# Two Helices Against a DJ-1/PfpI Family Protein

## The site and its chemical problem

The target is a DJ-1/PfpI family protein from Bacillota, and the binder is a 66-residue minibinder built from helices. The site mixes several kinds of chemistry. Nonpolar and aromatic residues (L73, P74, Y77, Y123, F126) lie among charged ones (D10, D47, R80, D81), while G125 and G128 have no side chains to grip and offer mainly backbone. A binder must therefore bury greasy surface, pair charges and satisfy exposed backbone, all from the same two helices.

Every structure here, and every gain, loss or tie, was computed; none was measured in a laboratory.

Target sequence: MRKVLIFIADGTEEVEVITVVDYLRRAEIQVDLVSVMDKKEVIGAHDIKIIADKLISEVEGENYDAVYSPGGLPGAYHIRDNKKAISIIQEMAKEEKIVSALCAAPIVLDEAGLLESKNFTCYPGFEGNIKTGNHKTDITVKDGKVITGRGPAIAASLAFELIEELLGIDKRKEIENDTLFTMLMAEK

Starting binder sequence: QKFSEIEFIQFIRWFKRAIRRAERSGDPEQKEKLKEYAREFLDAFRRNFGGDDVPELVRLAEAVLN

Computed backbone of the complex, before any changes:
């Protein structure tokens, strides 16, 4: 069974956490919400309380197939400044596992040194805070095992990219239909 | 690389919301850390902003943060 690590922090974007964990779990992917704070209860950027499954001190990257950093300010900065979070991301990348970030959180991948010569995207305008990489304006960008996306409304698309990479296109289509995402896109 | 004023103001408002939460909880260390993150954001903005109005945008940001 596939397992994903999702970092959370005070000031994390709630939609980017909850949408992704909900959709991954619909696909029968195991997900741990891992707090980089010294507490399991975090308060998101819009004052929603989220209780993590684990503290970062309780996890190791070898137990996961993918890692995802949601955005939010200051949440993305808390993740970036956590040395163990960066170490886990770096170790997983060396093992050719999926590393991902949304919105402001590509600064986490930048800190880990994983955007050098990589295409990426981020929240519009936030590219000025990213030191390396080739910024693109696509809603999601996949370059090898690095997957990035632009923001809260794009969280569903990021989840589908993760599902496709972990379980394949047929599972992705199943979840897109189950969540009515296909119907939503047709209505536009 | 254009950086719209609307997006800039939205980012600054997110920092101000977090700082106000730290003030209400009586956490001066978290408050100072959040201000440091906001200053880091402003510095990166100045490096990447291509317009002539950087001092005006900085003044607006400081008003929102205070």
């Amino acid at each position: 069974m596939r397992k994903v690590l999702i970092f959370i922090a005070d000031g994390t974007e709630e939609v980017e956490v909850i949408t992704v964990v909900d959709y991954l779990r619909r696909a029968e992917i195991q997900v741990d919400l891992v707090s980089v704070m010294d507490k399991k209860e975090v308060i998101g950027a819009h004052d929603i309380k989220i209780i993590a499954d684990k503290l970062i001190s309780e996890v190791e990257g070898e137990n996961y197939d993918a890692v995802y950093s949601p955005g939010g300010l200051p949440g993305a900065y808390h993740i970036r400044d956590n040395k163990k979070a960066i170490s886990i991301i770096q170790e997983m990348a060396k093992e050719e596992k999926i590393v991902s970030a949304l919105c402001a959180a590509p600064i986490v991948l930048d800190e880990a040194g994983l955007l050098e010569s990589k295409n990426f995207t981020c929240y519009p305008g936030f590219e000025g805070n990213i030191k390396t990489g080739n910024h693109k304006t696509d809603i999601t960008v996949k370059d090898g095992k690095v997957i990035t996306g632009r923001g809260p409304a794009i969280a569903a698309s990021l989840a589908f990219e993760l599902i496709e990479e972990l379980l394949g296109i047929d599972k992705r289509k199943e979840i897109e239909n189950d969540t009515l995402f296909t119907m939503l896109m047709a209505e536009k | 690389q254009k950086f719209s004023e609307i997006e800039f103001i939205q980012f600054i408002r997110w920092f101000k919301r977090a700082i106000r939460r730290a003030e209400r909880s009586g956490d001066p260390e978290q408050k100072e850390k959040l201000k440091e993150y906001a200053r880091e954001f402003l510095d990166a903005f100045r490096r990447n902003f291509g317009g002539d109005d950087v001092p005006e945008l900085v003044r607006l940001a400081e008003a929102v943060l205070n």

Each trial modified the parent, meaning the best design so far. The starting design, the first parent, had no reliable modelled pose.

## Helix 1 near L73, helix 2 near G125

Trial 1 made one substitution in the binder's helix 1, F11→L. The F11→L variant showed essentially unchanged predicted binding to the target, and the starting design remained the parent. Both side chains are nonpolar, but leucine is smaller and not aromatic. Neither version gave a dependable pose, so contacts can't explain the tie.

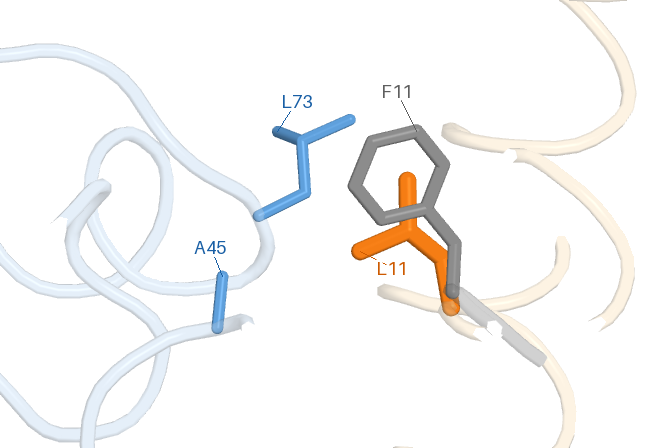
Binder substitution F11→L, with the old side chain in gray, the new one in orange and target residues A45 and L73 in blue. Throughout, dashed lines are the polar contacts of just the one model drawn; the text goes by what most predictions agree on, which may be fewer bonds.

Trial 2 turned to helix 2 with A44→G. Predicted binding after A44→G was far better than that of the parent, and the variant became the new parent. A44 had no readable contacts; G44 lay lightly against the target's G128 and N129. Losing the methyl group may have eased a close approach, although glycine also makes a helix more flexible.

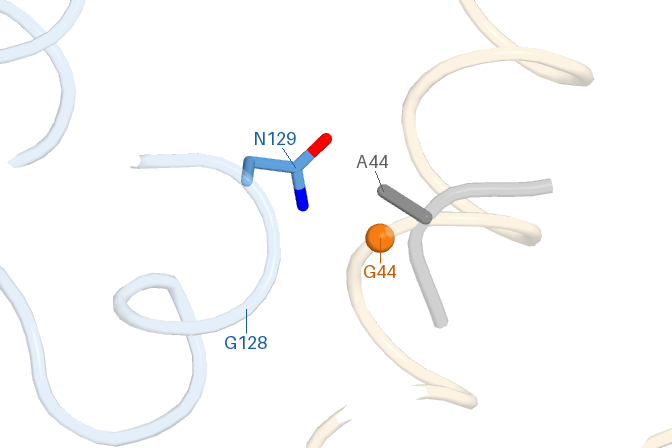
Binder substitution A44→G beside target residues G128 and N129.

Trial 3 combined three helix 2 substitutions, K33→R/F45→L/N48→H. Versus the parent, this variant was predicted to bind much worse, so it was dropped. In the parent, F45 packed against the target's G125, while N48 hydrogen-bonded to the backbone of G125 and G128 and also packed on E127. L45 kept only a slight contact with G125 and N129, and H48 packed on E127 and G128 without those hydrogen bonds. K33 had merely grazed D81, and R33 held nothing steadily. The lost hydrogen bonds probably mattered, but the three changes can't be separated.

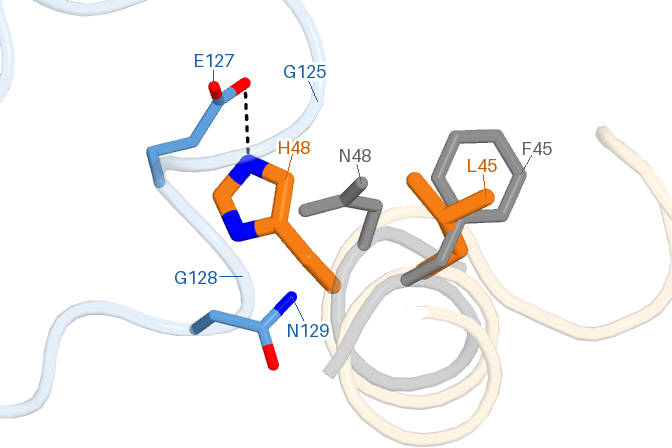
Binder substitutions F45→L and N48→H near target residues G125, E127, G128 and N129.

Trial 4 changed the same phenylalanine alone, F45→P. The binder with F45→P was a far weaker predicted hit than the parent, which stayed in place. F45 had packed on the target's G125; with P45 the model no longer settled on a trustworthy pose. Proline is a poor fit inside a helix, so the damage may have reached beyond this one contact.

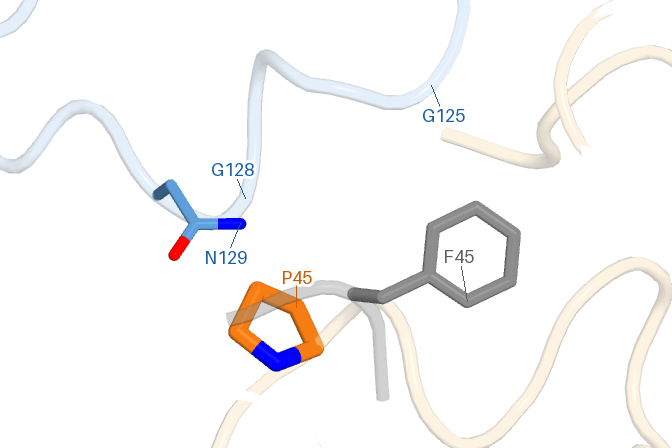
Binder substitution F45→P near target residues G125, G128 and N129.

## From D47 across to Y77 and R80

Trial 5 joined one helix 1 substitution to two in helix 2, R17→Q/E40→I/F41→Y. The R17→Q/E40→I/F41→Y variant showed much reduced predicted binding to the target and was not kept. In the parent, R17 formed a salt bridge with the target's D47, hydrogen-bonded to the backbone of A45 and packed on H46. E40 paired with R80 and packed on Y77, and F41 packed on F126. The variant's pose was too uncertain to read. Q17 and I40 both lack the charge needed for the old salt bridges, a likely though unisolated cause.

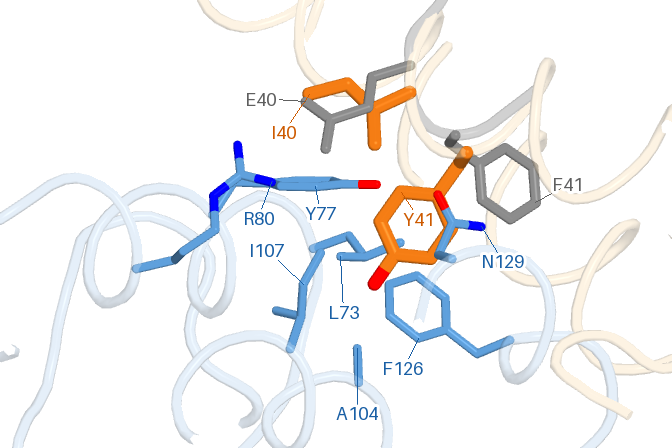
Binder substitutions E40→I and F41→Y near target residues Y77, R80, F126 and N129.

Trial 6 returned to helix 2 with F45→Y. Predicted binding after F45→Y was far worse than that of the parent, which was retained. Tyrosine keeps the aromatic ring that had packed on the target's G125 but adds a hydroxyl, and no reliable pose followed. The extra polar group may have been poorly accommodated there.

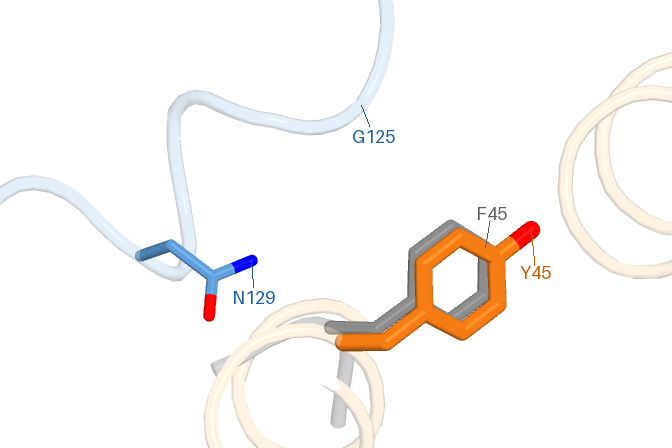
Binder substitution F45→Y near target residues G125 and N129.

Trial 7 spanned both helices with E7→R/F15→A/Y37→L. Versus the parent, this variant was predicted to bind much worse, and the parent stood. E7 had packed on the target's P124, and F15 on L73 and Y77. Y37 had packed on P74, Y77, H78 and D81 while hydrogen-bonding to D81. No firm pose replaced these contacts. Alanine offers much less nonpolar surface than phenylalanine, and leucine can't supply tyrosine's hydrogen bond, but the share of each change is unknown.

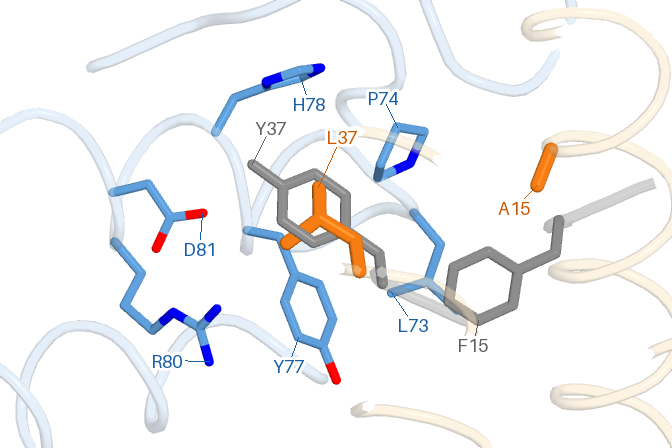
Binder substitutions F15→A and Y37→L near target residues L73, P74, Y77, H78 and D81.

Trial 8 tested R21→H/E40→Y/N48→K, one substitution in helix 1 and two in helix 2. The binder carrying all three was a far weaker predicted hit than the parent and was set aside. R21 had packed on the target's I43 and bridged to D47; E40 had bridged to R80; N48 had hydrogen-bonded to the backbone of G125 and G128. The variant's contacts could not be read with confidence. Tyrosine in place of E40 removes the negative charge opposite R80, one plausible contributor among three.

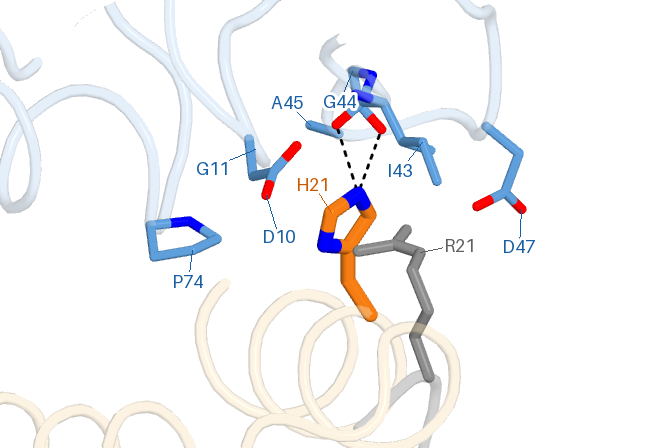
Binder substitution R21→H near target residues I43, A45 and D47.

Trial 9 changed one residue near the start of helix 2, Q30→E. The Q30→E variant showed strongly reduced predicted binding to the target, leaving the parent unchanged. Q30 had only a marginal contact with the target's H78, and E30 had no dependable placement. This part of the target carries the acids D10 and D81, so an added negative charge may have been repelled.

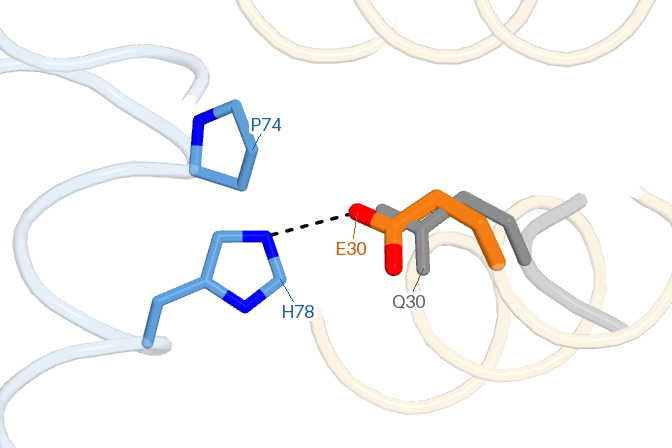
Binder substitution Q30→E near target residues P74 and H78.

## The glycines at 125 and 128

Trial 10 paired two helix 2 substitutions, G44→L/R47→Y. Predicted binding after G44→L/R47→Y was far worse than that of the parent, so neither change was carried forward. G44 had lain lightly against the target's G128 and N129, and R47's side chain had hydrogen-bonded to the backbone of G128. The new pose was unreliable. Leucine's bulk where glycine had sat close to the target is a reasonable suspect, but the loss of R47 is confounded with it.

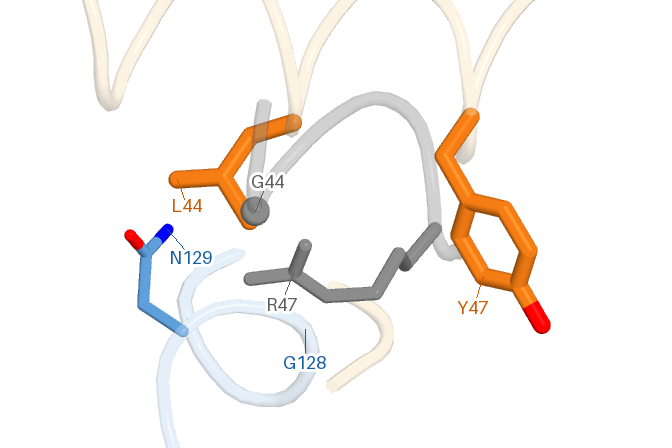
Binder substitutions G44→L and R47→Y near target residues G128 and N129.

Trial 11 altered the beginning of helix 1, S4→L. Versus the parent, S4→L was predicted to bind better, and it became the new parent. S4 had touched nothing steadily; L4 made a light contact with the target's G125. The added nonpolar surface may account for the gain, though so slight a contact is thin evidence.

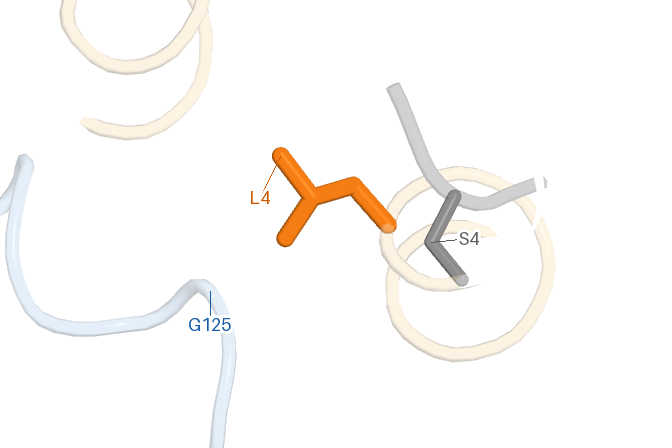
Binder substitution S4→L near target residue G125.

## Around L73 and H46

Trial 12 placed polar residues at two helix 1 positions, F11→D/F15→N. The binder with this pair was a far weaker predicted hit than the parent, which was kept. F11 had packed on the target's L73, Y123 and F126, and F15 on L73 and Y77. D11 retained only L73, and N15 held nothing steadily. Elsewhere, W14 gained packing on A45 and P74 but lost its hydrogen bond to H46. Polar groups probably suited this nonpolar surface badly.

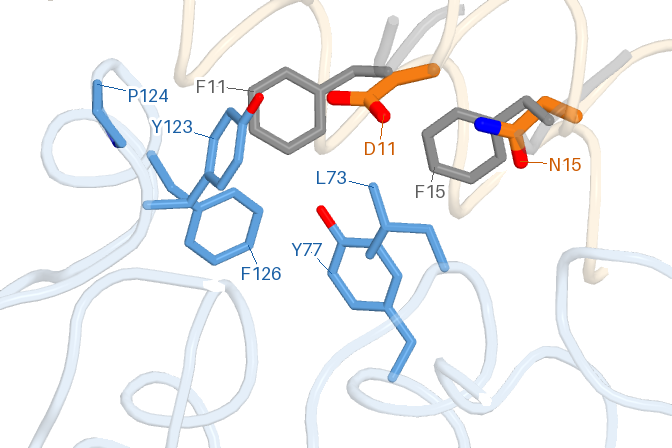
Binder substitutions F11→D and F15→N near target residues L73, Y77, Y123 and F126.

Trial 13 combined W14→F in helix 1 with K33→Y and G44→S in helix 2. The W14→F/K33→Y/G44→S variant showed much reduced predicted binding to the target and was discarded. W14 had hydrogen-bonded to the target's H46 and packed on H46 and L73; K33 and G44 had made only faint contacts. No trustworthy pose emerged. Phenylalanine's side chain cannot hydrogen-bond as tryptophan's does, a possible factor that the other two changes obscure.

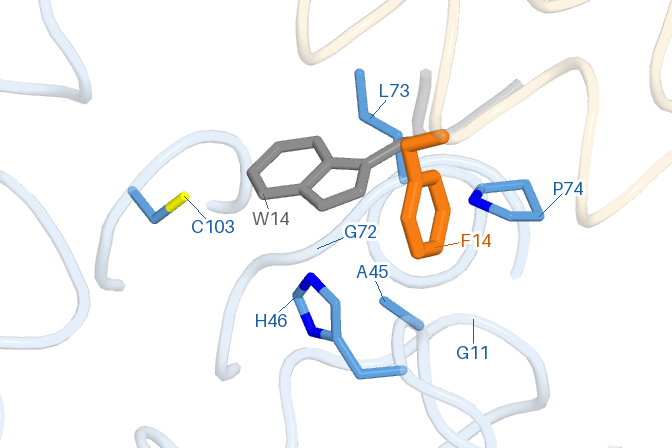
Binder substitution W14→F near target residues A45, H46, L73 and P74.

Trial 14 joined W14→Q and F15→L in helix 1 with R46→L in helix 2. Predicted binding after W14→Q/F15→L/R46→L was better than that of the parent, and this variant took its place. Q14 packed on the target's A45 and H46, and its side chain hydrogen-bonded to the backbone of L73. L15 exchanged Y77 for P74 while staying on L73. F11 also gained contacts with C103 and A104. Position 46 touched nothing steadily before or after. Q14's polar side chain suits its new hydrogen bond, but the gain belongs to the set.

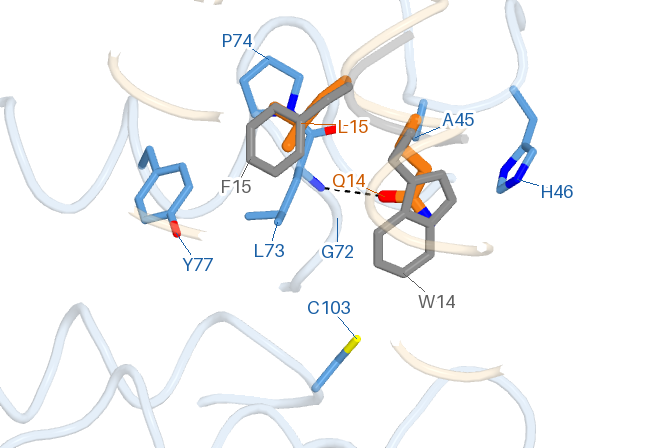
Binder substitutions W14→Q and F15→L near target residues A45, H46, L73 and P74.

## D10, Y77 and F126 along helix 2

Trial 15 introduced Q30→R/E36→G/N48→A, all in helix 2. Versus the parent, this variant was predicted to bind worse, and the parent was retained. R30 formed a salt bridge with the target's D10, where Q30 had only brushed H78. A48 packed on G125 and E127 but gave up N48's hydrogen bonds to the backbone of G125 and G128. Position 36 had no steady contact in either design. The loss of N48's amide may have outweighed the new salt bridge, though glycine at 36 could also have loosened the helix.

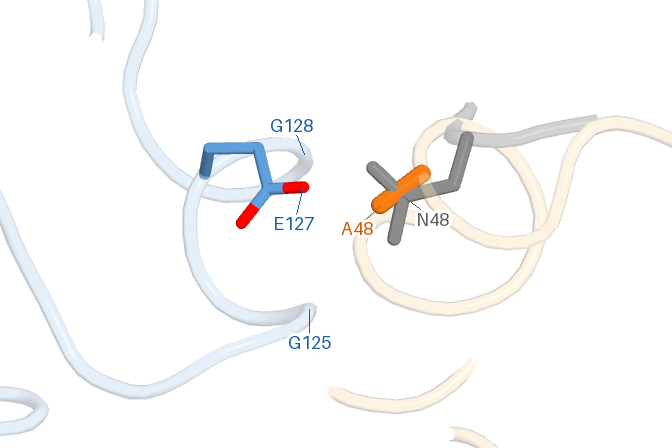
Binder substitution N48→A near target residues G125, E127 and G128.

Trial 16 combined Q30→R with F41→L, again in helix 2. The binder with Q30→R/F41→L was a stronger predicted hit than the parent and replaced it. R30 again paired with the target's D10. L41 kept F41's packing on L73 and F126 but not on Y77, while F45 gained F126 and Y37 lost its packing on D81. The opposite charges of R30 and D10 offer a sensible partial explanation; the contribution of L41 remains unresolved.

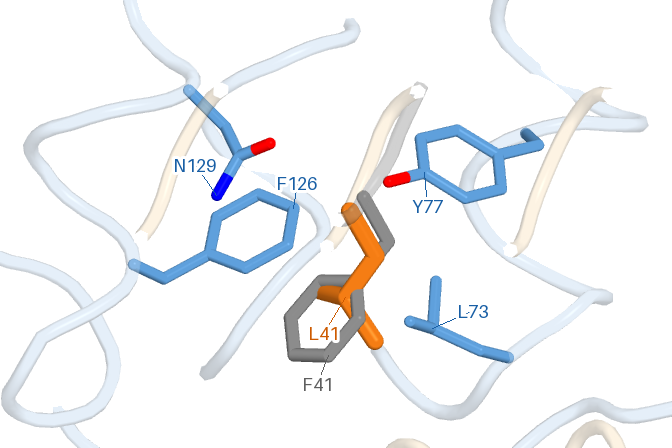
Binder substitution F41→L near target residues L73, Y77 and F126.

## Helix 1 at Y123 and P124

Trial 17 changed one helix 1 residue, E7→L. The E7→L variant showed reduced predicted binding to the target, so the parent held. Both E7 and L7 packed on the target's Y123 and P124, so the direct contacts don't explain the decline. Nearby, Q10 lost Y123, Q14 lost H46 and Y37 lost H78, while N48 gained packing on G125.

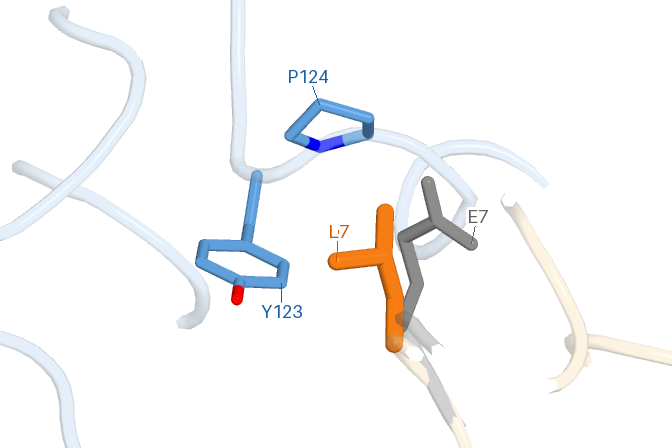
Binder substitution E7→L near target residues Y123 and P124.

Trial 18 combined F11→L in helix 1, D52→E in a loop and A61→G in helix 3. Predicted binding after F11→L/D52→E/A61→G was about on par with that of the parent, which was not replaced. F11 had packed on the target's L73, C103, A104, Y123 and F126; L11 kept only L73 and Y123. Q14 gained packing on L73, and Q10 lost Y123. Positions 52 and 61 had no steady target contacts. Leucine may preserve enough nonpolar contact here, despite its smaller reach.

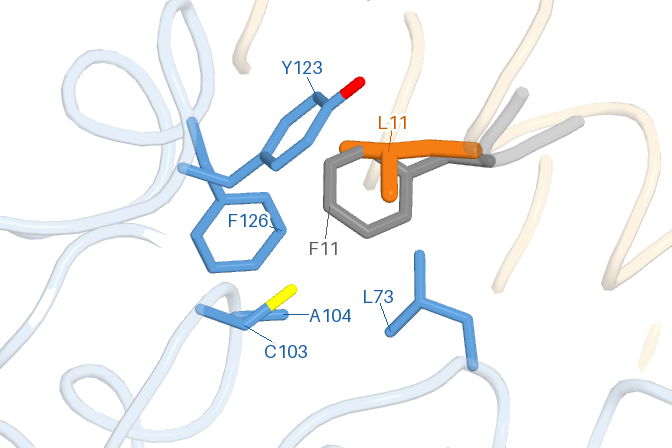
Binder substitution F11→L near target residues L73, C103, A104, Y123 and F126.

The best design overall was the trial 16 variant. It carries A44→G, S4→L, W14→Q, F15→L, R46→L, Q30→R and F41→L, and is predicted to bind far better than the starting design, through an interface modelled with confidence.

Final binder sequence: QKFLEIEFIQFIRQLKRAIRRAERSGDPERKEKLKEYARELLDGFLRNFGGDDVPELVRLAEAVLN

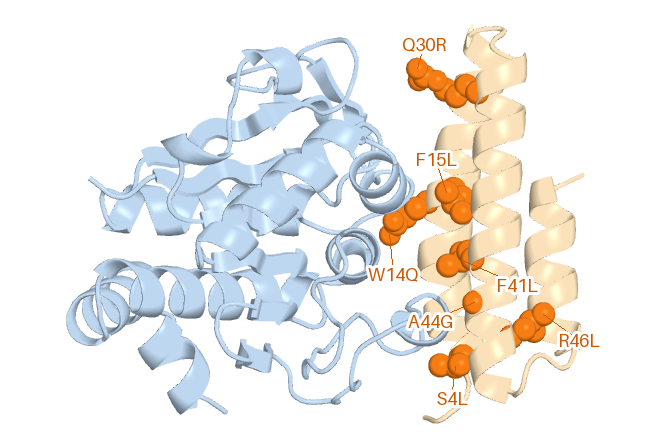
The whole final complex, with the target in pale blue, the binder in pale orange and the side chains that differ from the start shown as orange spheres.

## What this target wants from a binder

The predictions favor a nonpolar core on helix 1. F11 and L15 meet the target's L73, and leucine at 11 was tolerated twice, whereas the pair F11→D/F15→N fared badly. L4 adds a small nonpolar contact at G125. Glutamine at 14 fits the final interface, though it arrived with other changes. E7 is best left alone: leucine there was predicted to be worse even with its direct contacts intact.

Charges should match their partners. R17 and R21 face the target's D47, E40 faces R80, and R30 faces D10. At position 30, glutamate alone was strongly unfavorable, while arginine appeared in one better and one worse combination. The evidence for the other three comes only from grouped substitutions.

On helix 2, Y37 combines packing with a hydrogen bond to D81, and L41 covers L73 and F126. F45 should stay phenylalanine: proline and tyrosine each failed alone in the predictions, and leucine failed within a group. Glycine at 44 was clearly preferred to alanine; serine and leucine appeared only in weaker combinations. R47 and N48 reach the backbone of the glycine-rich segment, and every set that replaced either one was predicted to be weaker.

The predictions therefore advise against polar residues in the nonpolar core, bulk at position 44, negative charge at position 30, and the loss of side chains that hydrogen-bond to the target's backbone.